Side-chain replacements in a minibinder against a bacterial cupin domain-containing protein

Target sequence: SDGIEMKYLWDAETFLLRCQPGAIIPPHGHDLTEHLIVVSGDLLIDDMAFAVGDYHTMPPGTRHDNARTRGGCILFVQSRA

Starting binder sequence: MRARRLLLRNLRSRRRRLMRRIMRTIRKFIERAAEEKIREIRETLPPEEAEEAVKELKEEVEKTLEDLEKELEKEEEEED

A model of the two together, with the target as the first chain:
């Protein structure tokens, strides 16, 4: 929301996020596995750091309570099995 | 050739390869989701309507991939 811009592709399950430096990425619910690819920048989830090219999956019902970016990022996100 | 210049060239090369890998991965995710949607369209609509909807979906998918490729190329070109 604050400093985060979302672009849905042809449906609501696939989207890009553009996050400004320091943005906090709020958790959201999903019934399927969420696939995340760091396209640009950096991403911190709890105490784990992800860089460009890193791929991460979040199981259904998972919350990432502390997801943020220090320098800003672009993320590709898709919910599917 | 100076060591700094060679290092910068190697970093640019590595980044280009990484961006291509990222794009290939994203393309697979997008194409898989689109194929599932195409099957659903063909199962639920009469054939003429289904093929028109499939054509529109494929055009949207191609535009999405083009936009994403431009984003990745922009990242690469800012180093050159």
């Amino acid at each position: 929301s604050d400093g985060i811009e979302m672009k849905y592709l042809w449906d609501a399950e696939t989207f890009l996020l553009r996050c400004q430096p320091g943005a906090i990425i709020p958790p959201h619910g999903h019934d399927l596995t969420e696939h995340l690819i760091v396209v640009s920048g950096d991403l911190l989830i709890d105490d784990m750091a992800f860089a460009v090219g890193d791929y991460h999956t979040m199981p259904p019902g998972t919350r990432h309570d502390n997801a943020r970016t220090r320098g800003g990022c672009i993320l590709f996100v898709q919910s599917r099995a | 050739m100076r060591a700094r210049r060679l290092l910068l060239r190697n970093l640019r090369s590595r980044r280009r390869r990484l961006m291509r890998r990222i794009m290939r991965t994203i393309r697979k995710f997008i194409e898989r989701a689109a194929e599932e949607k195409i099957r659903e369209i063909r199962e639920t609509l009469p054939p003429e309507e289904a093929e028109e909807a499939v054509k529109e979906l494929k055009e949207e998918v191609e535009k999405t991939l083009e936009d994403l490729e431009k984003e990745l190329e922009k990242e690469e070109e800012e180093e050159d």

All structures and binding effects described here are computed predictions, not measurements.

Candidate 1. Replacing I26 and F29 together (I26S, F29W) seems, in the prediction, to diminish affinity. In the starting binder, which is the template until a candidate surpasses it, both sit on helix 1. I26 rests on target F76, while F29 lies against target H35, Y55, F76, Q78 and R80. The candidate has no reliable pose. Serine may be too small and polar for this aromatic patch, or tryptophan too bulky.

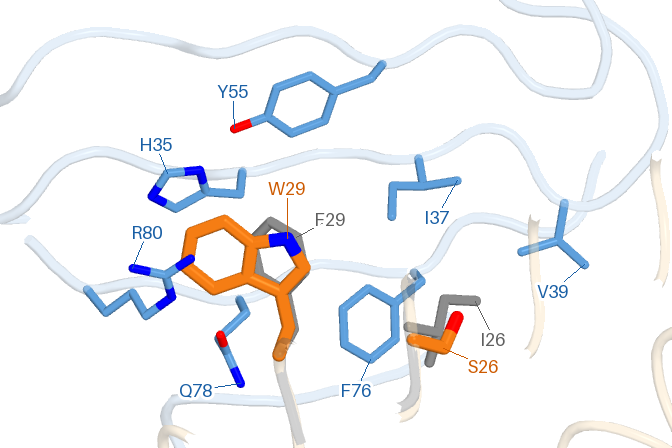
I26S and F29W near target H35, Y55 and F76, with old side chains gray, new ones orange and target residues blue. In every panel, a dashed line is a polar contact in that particular model; only those that persist from model to model count as bonds in the text.

Candidate 2. F29Q with I30Y, compared with the template, is predicted to reduce affinity greatly. The template's I30 lies against target W10 and F76, and no convincing pose emerges for the candidate. Glutamine puts a polar amide among the target's rings, and tyrosine needs more room than isoleucine, so either could be responsible.

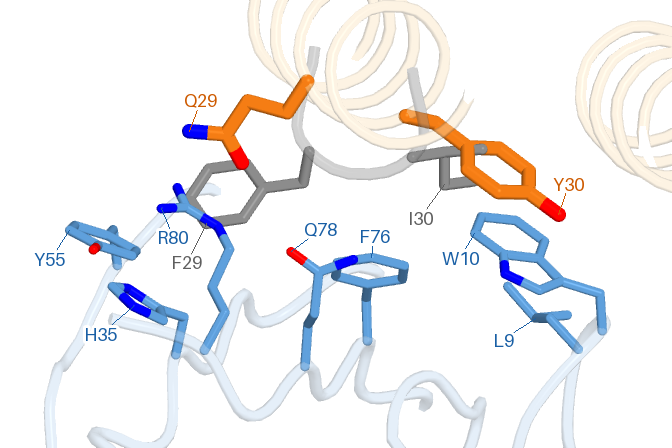
F29Q and I30Y near target W10, H35, Y55 and F76.

Candidate 3. The change is I26A with R32K, and the modelled hold on the target is looser. Lysine preserves the positive charge that binder R32 places near target R80, whereas alanine removes most of the side chain that meets target F76. The pose is uncertain, but the shortening at 26 looks the likelier cause. The template stands.

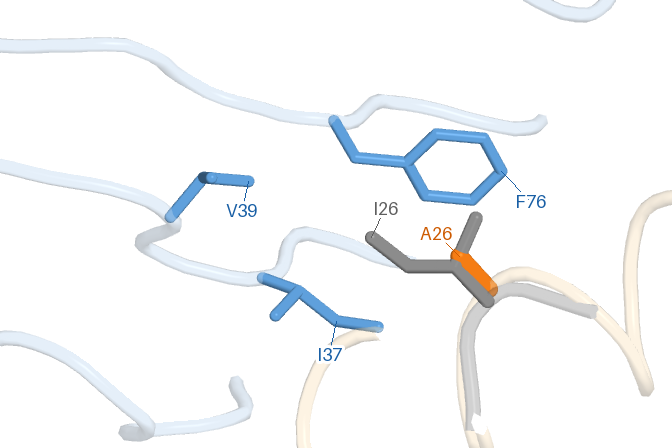
I26A near target I37, V39 and F76.

Candidate 4. The binder with D80I is expected to bind about as avidly as the template. This is the binder's last residue, beyond helix 2, and neither aspartate nor isoleucine makes lasting contact with the target. Binder A34 settles against target W10, with no evident benefit, and the replacement is not kept.

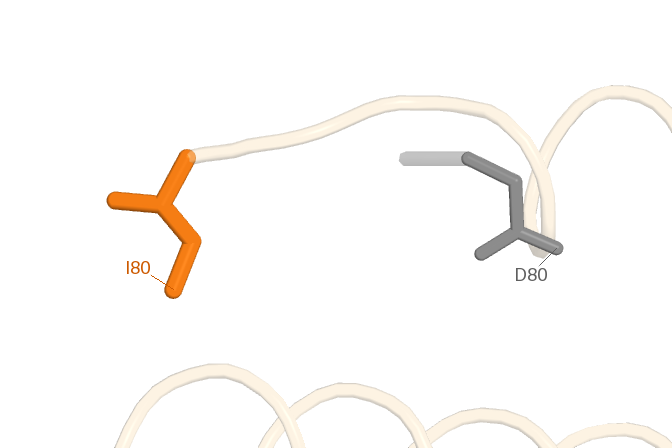
D80I, with no target residue close enough to draw.

Candidate 5. For binding to the target, L18P with A34F is predicted to be detrimental. On the template's helix 1, L18 touches target V52 and A34 only grazes target W10. The candidate cannot be placed with confidence. Proline might distort the helix while giving up leucine's nonpolar contact, or phenylalanine might crowd the tryptophan.

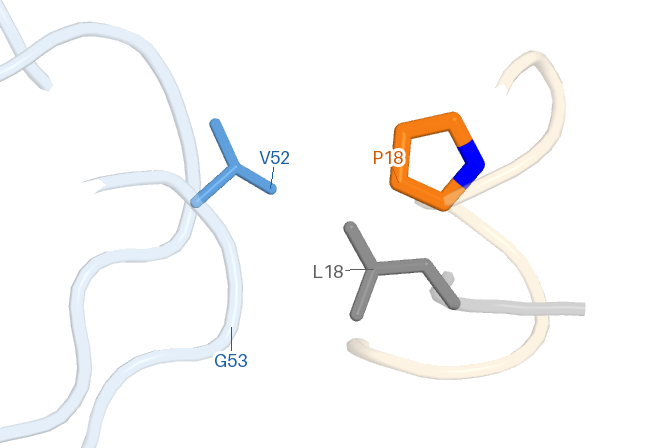
L18P near target V52 and G53.

Candidate 6. Were the binder to take on I22F and R32E, the expected result would be little change in binding. Binder I22 covers target V39, V52 and G53, but phenylalanine retains only V52. Glutamate removes the like charge near target R80 without forming a steady salt bridge. Along helix 1, I26 shifts from target F76 to V39, and A34 and K37 meet target W10. Gains and losses may cancel, and the template stays.

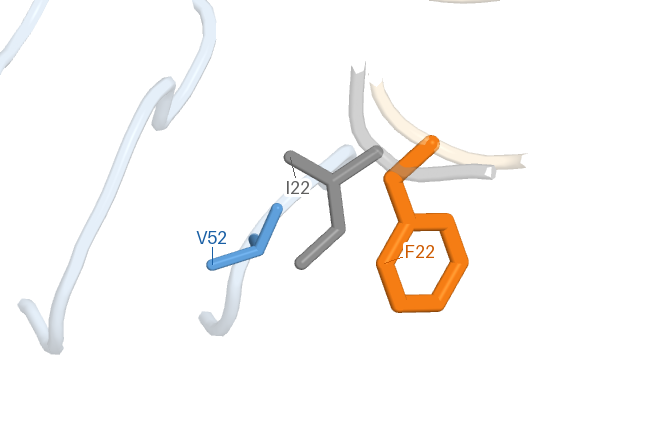
I22F beside target V52.

Candidate 7. E60F with D67E seems to diminish computed affinity. Both are on helix 2, where the template's E60 leans on target W10 and D67 forms a salt bridge with target K7. A rigid ring may fit poorly beside W10, or the longer acid may misplace its charge. Without a dependable pose, the cause remains open.

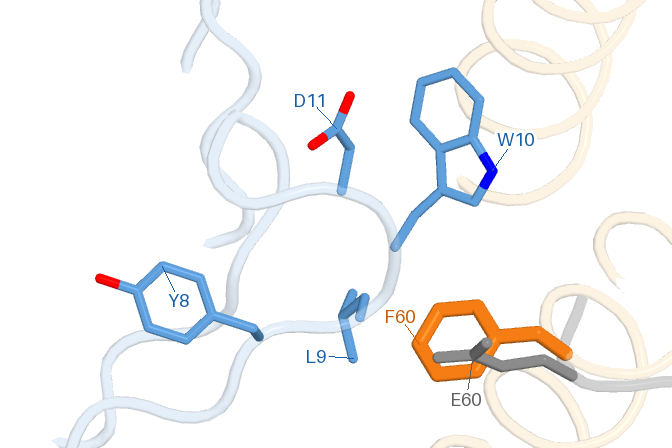
E60F near target L9, W10 and D11.

Candidate 8. Relative to the template, F29E with L72M is predicted to reduce affinity. Methionine remains nonpolar where L72, on helix 2, meets target V39. Glutamate is the more drastic replacement, since burying a charge against target Y55 and F76 means stripping away its water. That is only a plausible explanation, as the pose is unresolved.

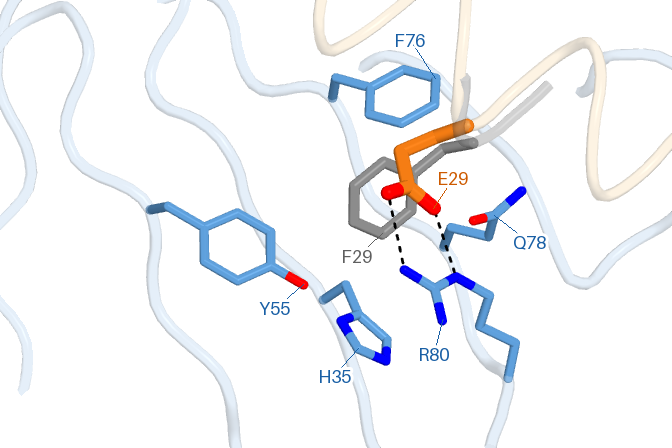
F29E near target H35, Y55, F76 and R80.

Candidate 9. The change is F29L alone, and the predicted hold is tighter. Leucine keeps the contacts with target H35, Y55 and F76 and the backbone hydrogen bond to target Q78, although it no longer presses against Q78 or R80. Binder K37 also gains contact with target W10. A compact hydrophobic side chain apparently seats the helix better than a ring does. This candidate becomes the template.

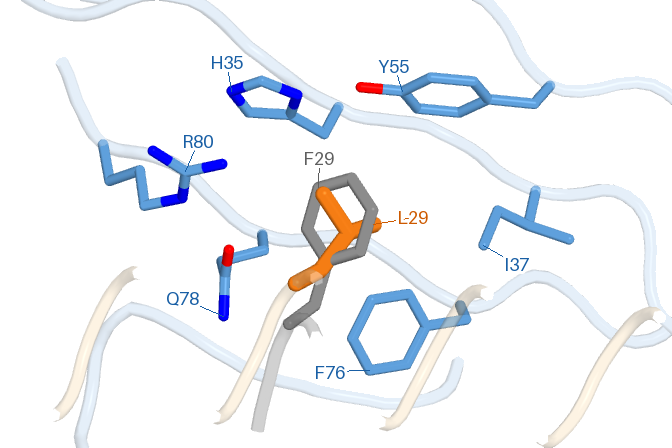
F29L among target H35, Y55, F76 and Q78.

Candidate 10. The binder with R32Y and E60G is expected to bind less avidly than the template. Tyrosine lies against target R80, as arginine does, but without the repelling charge. Glycine loses the faint touch of binder E60 on target W10. These small differences explain little, though glycine's flexibility may destabilize helix 2.

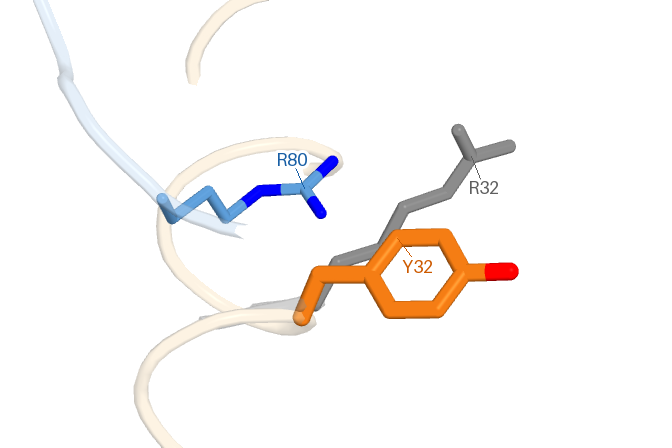
R32Y beside target R80.

Candidate 11. I22M with L68A is predicted to be strongly detrimental to binding. Methionine adds target V52 to the I37, V39 and G53 that binder I22 touches here. On helix 2, alanine scarcely reaches target L16, which L68 covers. Binder E71 moves against L16 and binder T64 hydrogen-bonds to the backbone of target L9, yet these gains do not compensate. A gap at 68 may be costly, though methionine could share the blame.

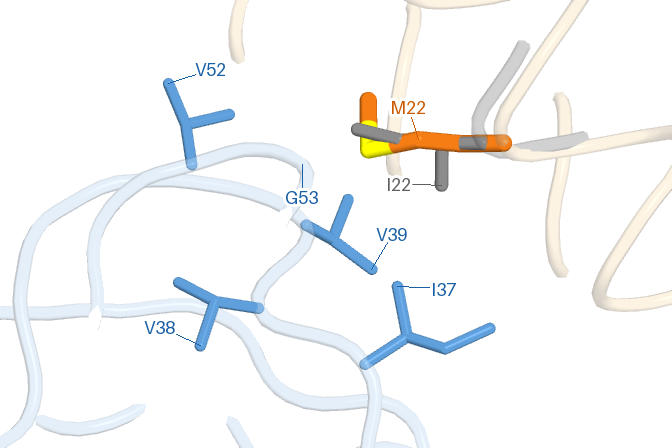
I22M near target I37, V39, V52 and G53.

Candidate 12. Were the binder to adopt I26M and E71F, the modelled result would be an improvement in binding. Methionine keeps target F76 and extends to target I37. On helix 2, phenylalanine trades salt bridges with target K7 and R18 for contact with target I74. Binder T25 gains target Y55, while binder L72 leaves target V39. Covering nonpolar strand residues may be worth more than exposed charge pairs, though neither replacement is tested alone. Both enter the template.

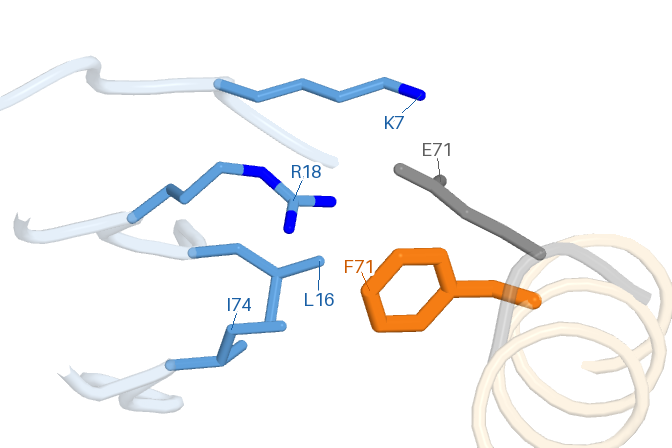
E71F near target K7, L16, R18 and I74.

Candidate 13. L11E seems to leave predicted affinity essentially intact. This position on the binder's helix 1 has no stable contact with the target as either leucine or glutamate, which probably explains why a new charge matters so little. The template keeps its leucine.

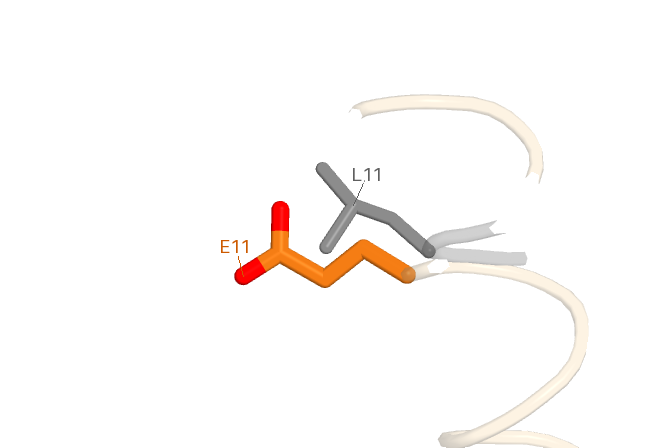
L11E, with no target residue close enough to draw.

Candidate 14. R32P with A34L, compared with the template, is predicted to enhance affinity. Proline removes the positive charge beside target R80 and hardly touches that residue, while leucine offers target W10 more nonpolar surface than alanine does. Binder I30, A33 and T64 gain target L9, R80 and K7 respectively, while binder T25 loses target Y55 and L68 loses target L9. Better cover of W10 may be the reason, since the other pairs that remove the charge at 32 bring no gain. Proline usually strains a helix, and its own contribution is unknown. Both replacements are carried forward.

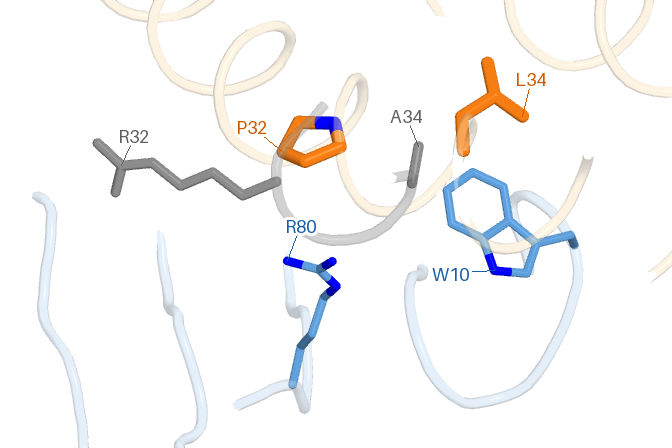
R32P and A34L with target W10 and R80.

Candidate 15. The change is I22M with K37A, and the computed hold is much looser. Methionine again spreads across target I37, V39, V52 and G53. Alanine at binder position 37 still touches target W10 but loses lysine's salt bridge with target D11. That bridge may matter, but both candidates containing M22 fare badly, so its wider contact cannot be assumed to help.

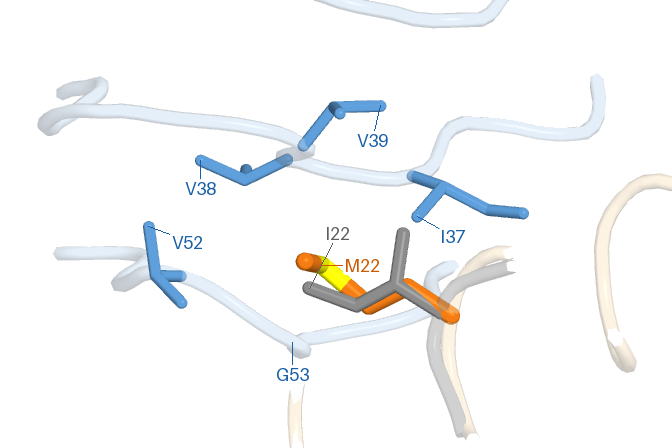
I22M beside target I37, V39, V52 and G53.

Candidate 16. The binder with A33S is expected to bind far less avidly than the template. Binder A33 nestles against target W10 and R80, whereas serine only brushes these and target D11 and Q78. Neighbors suffer too: binder I30 loses target L9, L34 loses target W10, and E36 loses its salt bridge with target R80. A hydroxyl without a good hydrogen-bond partner seems to unsettle this whole stretch of helix 1.

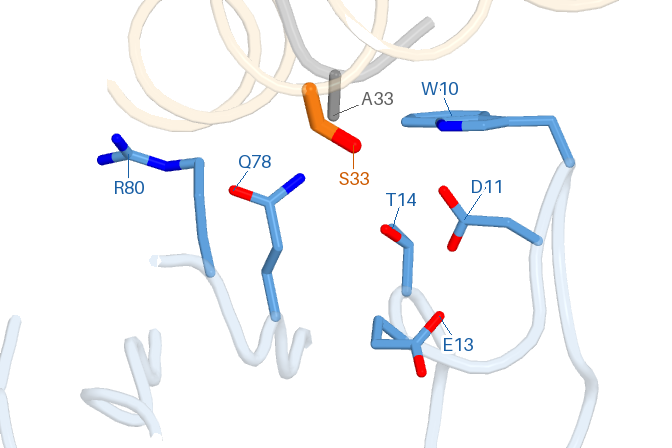
A33S near target W10, D11, Q78 and R80.

Candidate 17. For binding, L57A with D80A is predicted to be highly detrimental. L57 reaches target W10 from helix 2, and alanine falls short. Binder L34 also loses W10, and binder K37 loses its bridge to target D11. Binder position 80 stays clear of the target and tolerates isoleucine in candidate 4, so the likely cause is the opening of the hydrophobic cluster around W10.

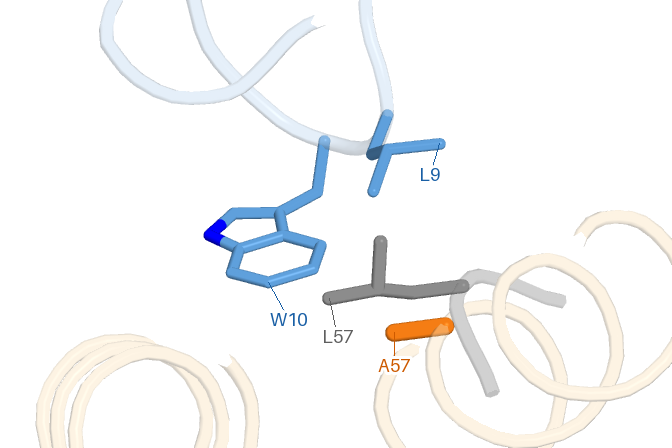
L57A near target L9 and W10.

Candidate 18. Were the binder to take on I22L and L57F, the predicted result would be a loss of binding. Leucine keeps target V39 but not G53, and phenylalanine still meets target W10. Binder L18 leaves target V52, and binder L29 leaves target F76 as its backbone hydrogen bond switches from target Q78 to R80. Both replacements stay hydrophobic, so a difference in shape probably nudges helix 1 out of place.

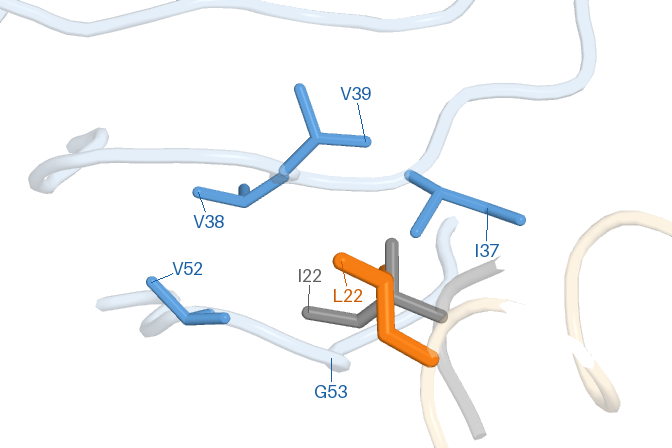
I22L near target V39, V52 and G53.

Candidate 19. A33V seems to diminish modelled affinity sharply. Valine touches target Q78 and R80 but gives up alanine's contact with target W10. Binder L34 also loses W10 and I30 loses target L9, while binder T64 moves from target K7 to L9 and W10. Together with the serine result, this suggests a tight spot that suits a methyl group and little more. The template is unchanged.

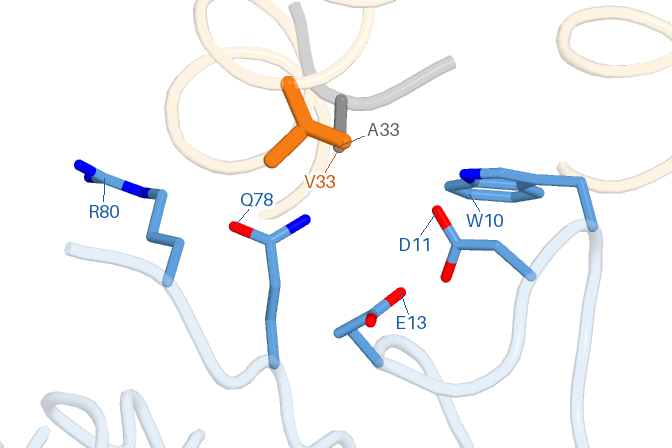
A33V near target W10, Q78 and R80.

The best design overall is candidate 14, which carries I26M, F29L, R32P, A34L and E71F. Its modelled interface is confident, and it is predicted to bind far better than the starting binder.

Final binder sequence: MRARRLLLRNLRSRRRRLMRRIMRTMRKLIEPALEEKIREIRETLPPEEAEEAVKELKEEVEKTLEDLEKFLEKEEEEED

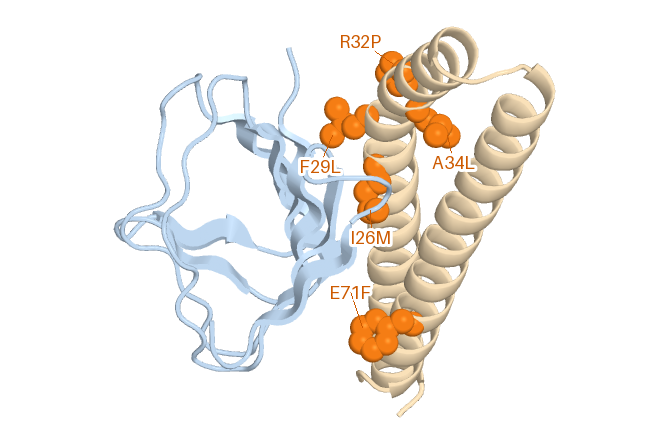
The final complex, with the target pale blue, the binder pale orange and side chains that differ from the start as orange spheres.

The predictions favor a binder that covers two neighboring nonpolar areas of this target. One is the strand surface formed by L16, H35, I37, V39, I74 and F76. Here the clearest preference is for leucine over phenylalanine at binder position 29, with its backbone hydrogen-bonded to target Q78. Methionine at 26 and phenylalanine at 71 are favored as a pair, supported by isoleucine at 22 and leucine at 68.

The other area is the loop residue W10, enclosed by binder I30, A33, L34, K37, L57 and V61. It appears to want substantial aliphatic side chains at 34 and 57, and alanine at 33, where even serine or valine is costly. Around the rim, the favored design has no positive charge at 32, pairs its K37 and E36 with target D11 and R80, and hydrogen-bonds its E75 to target S40, although none of these features is tested alone.

The predictions discourage enlarging position 33 or making it polar. From paired replacements, they also argue against shrinking 26, 57 or 68, placing polar or oversized side chains at 29, and using methionine at 22. Replacements away from the interface, at binder positions 11 and 80, offer no predicted gain.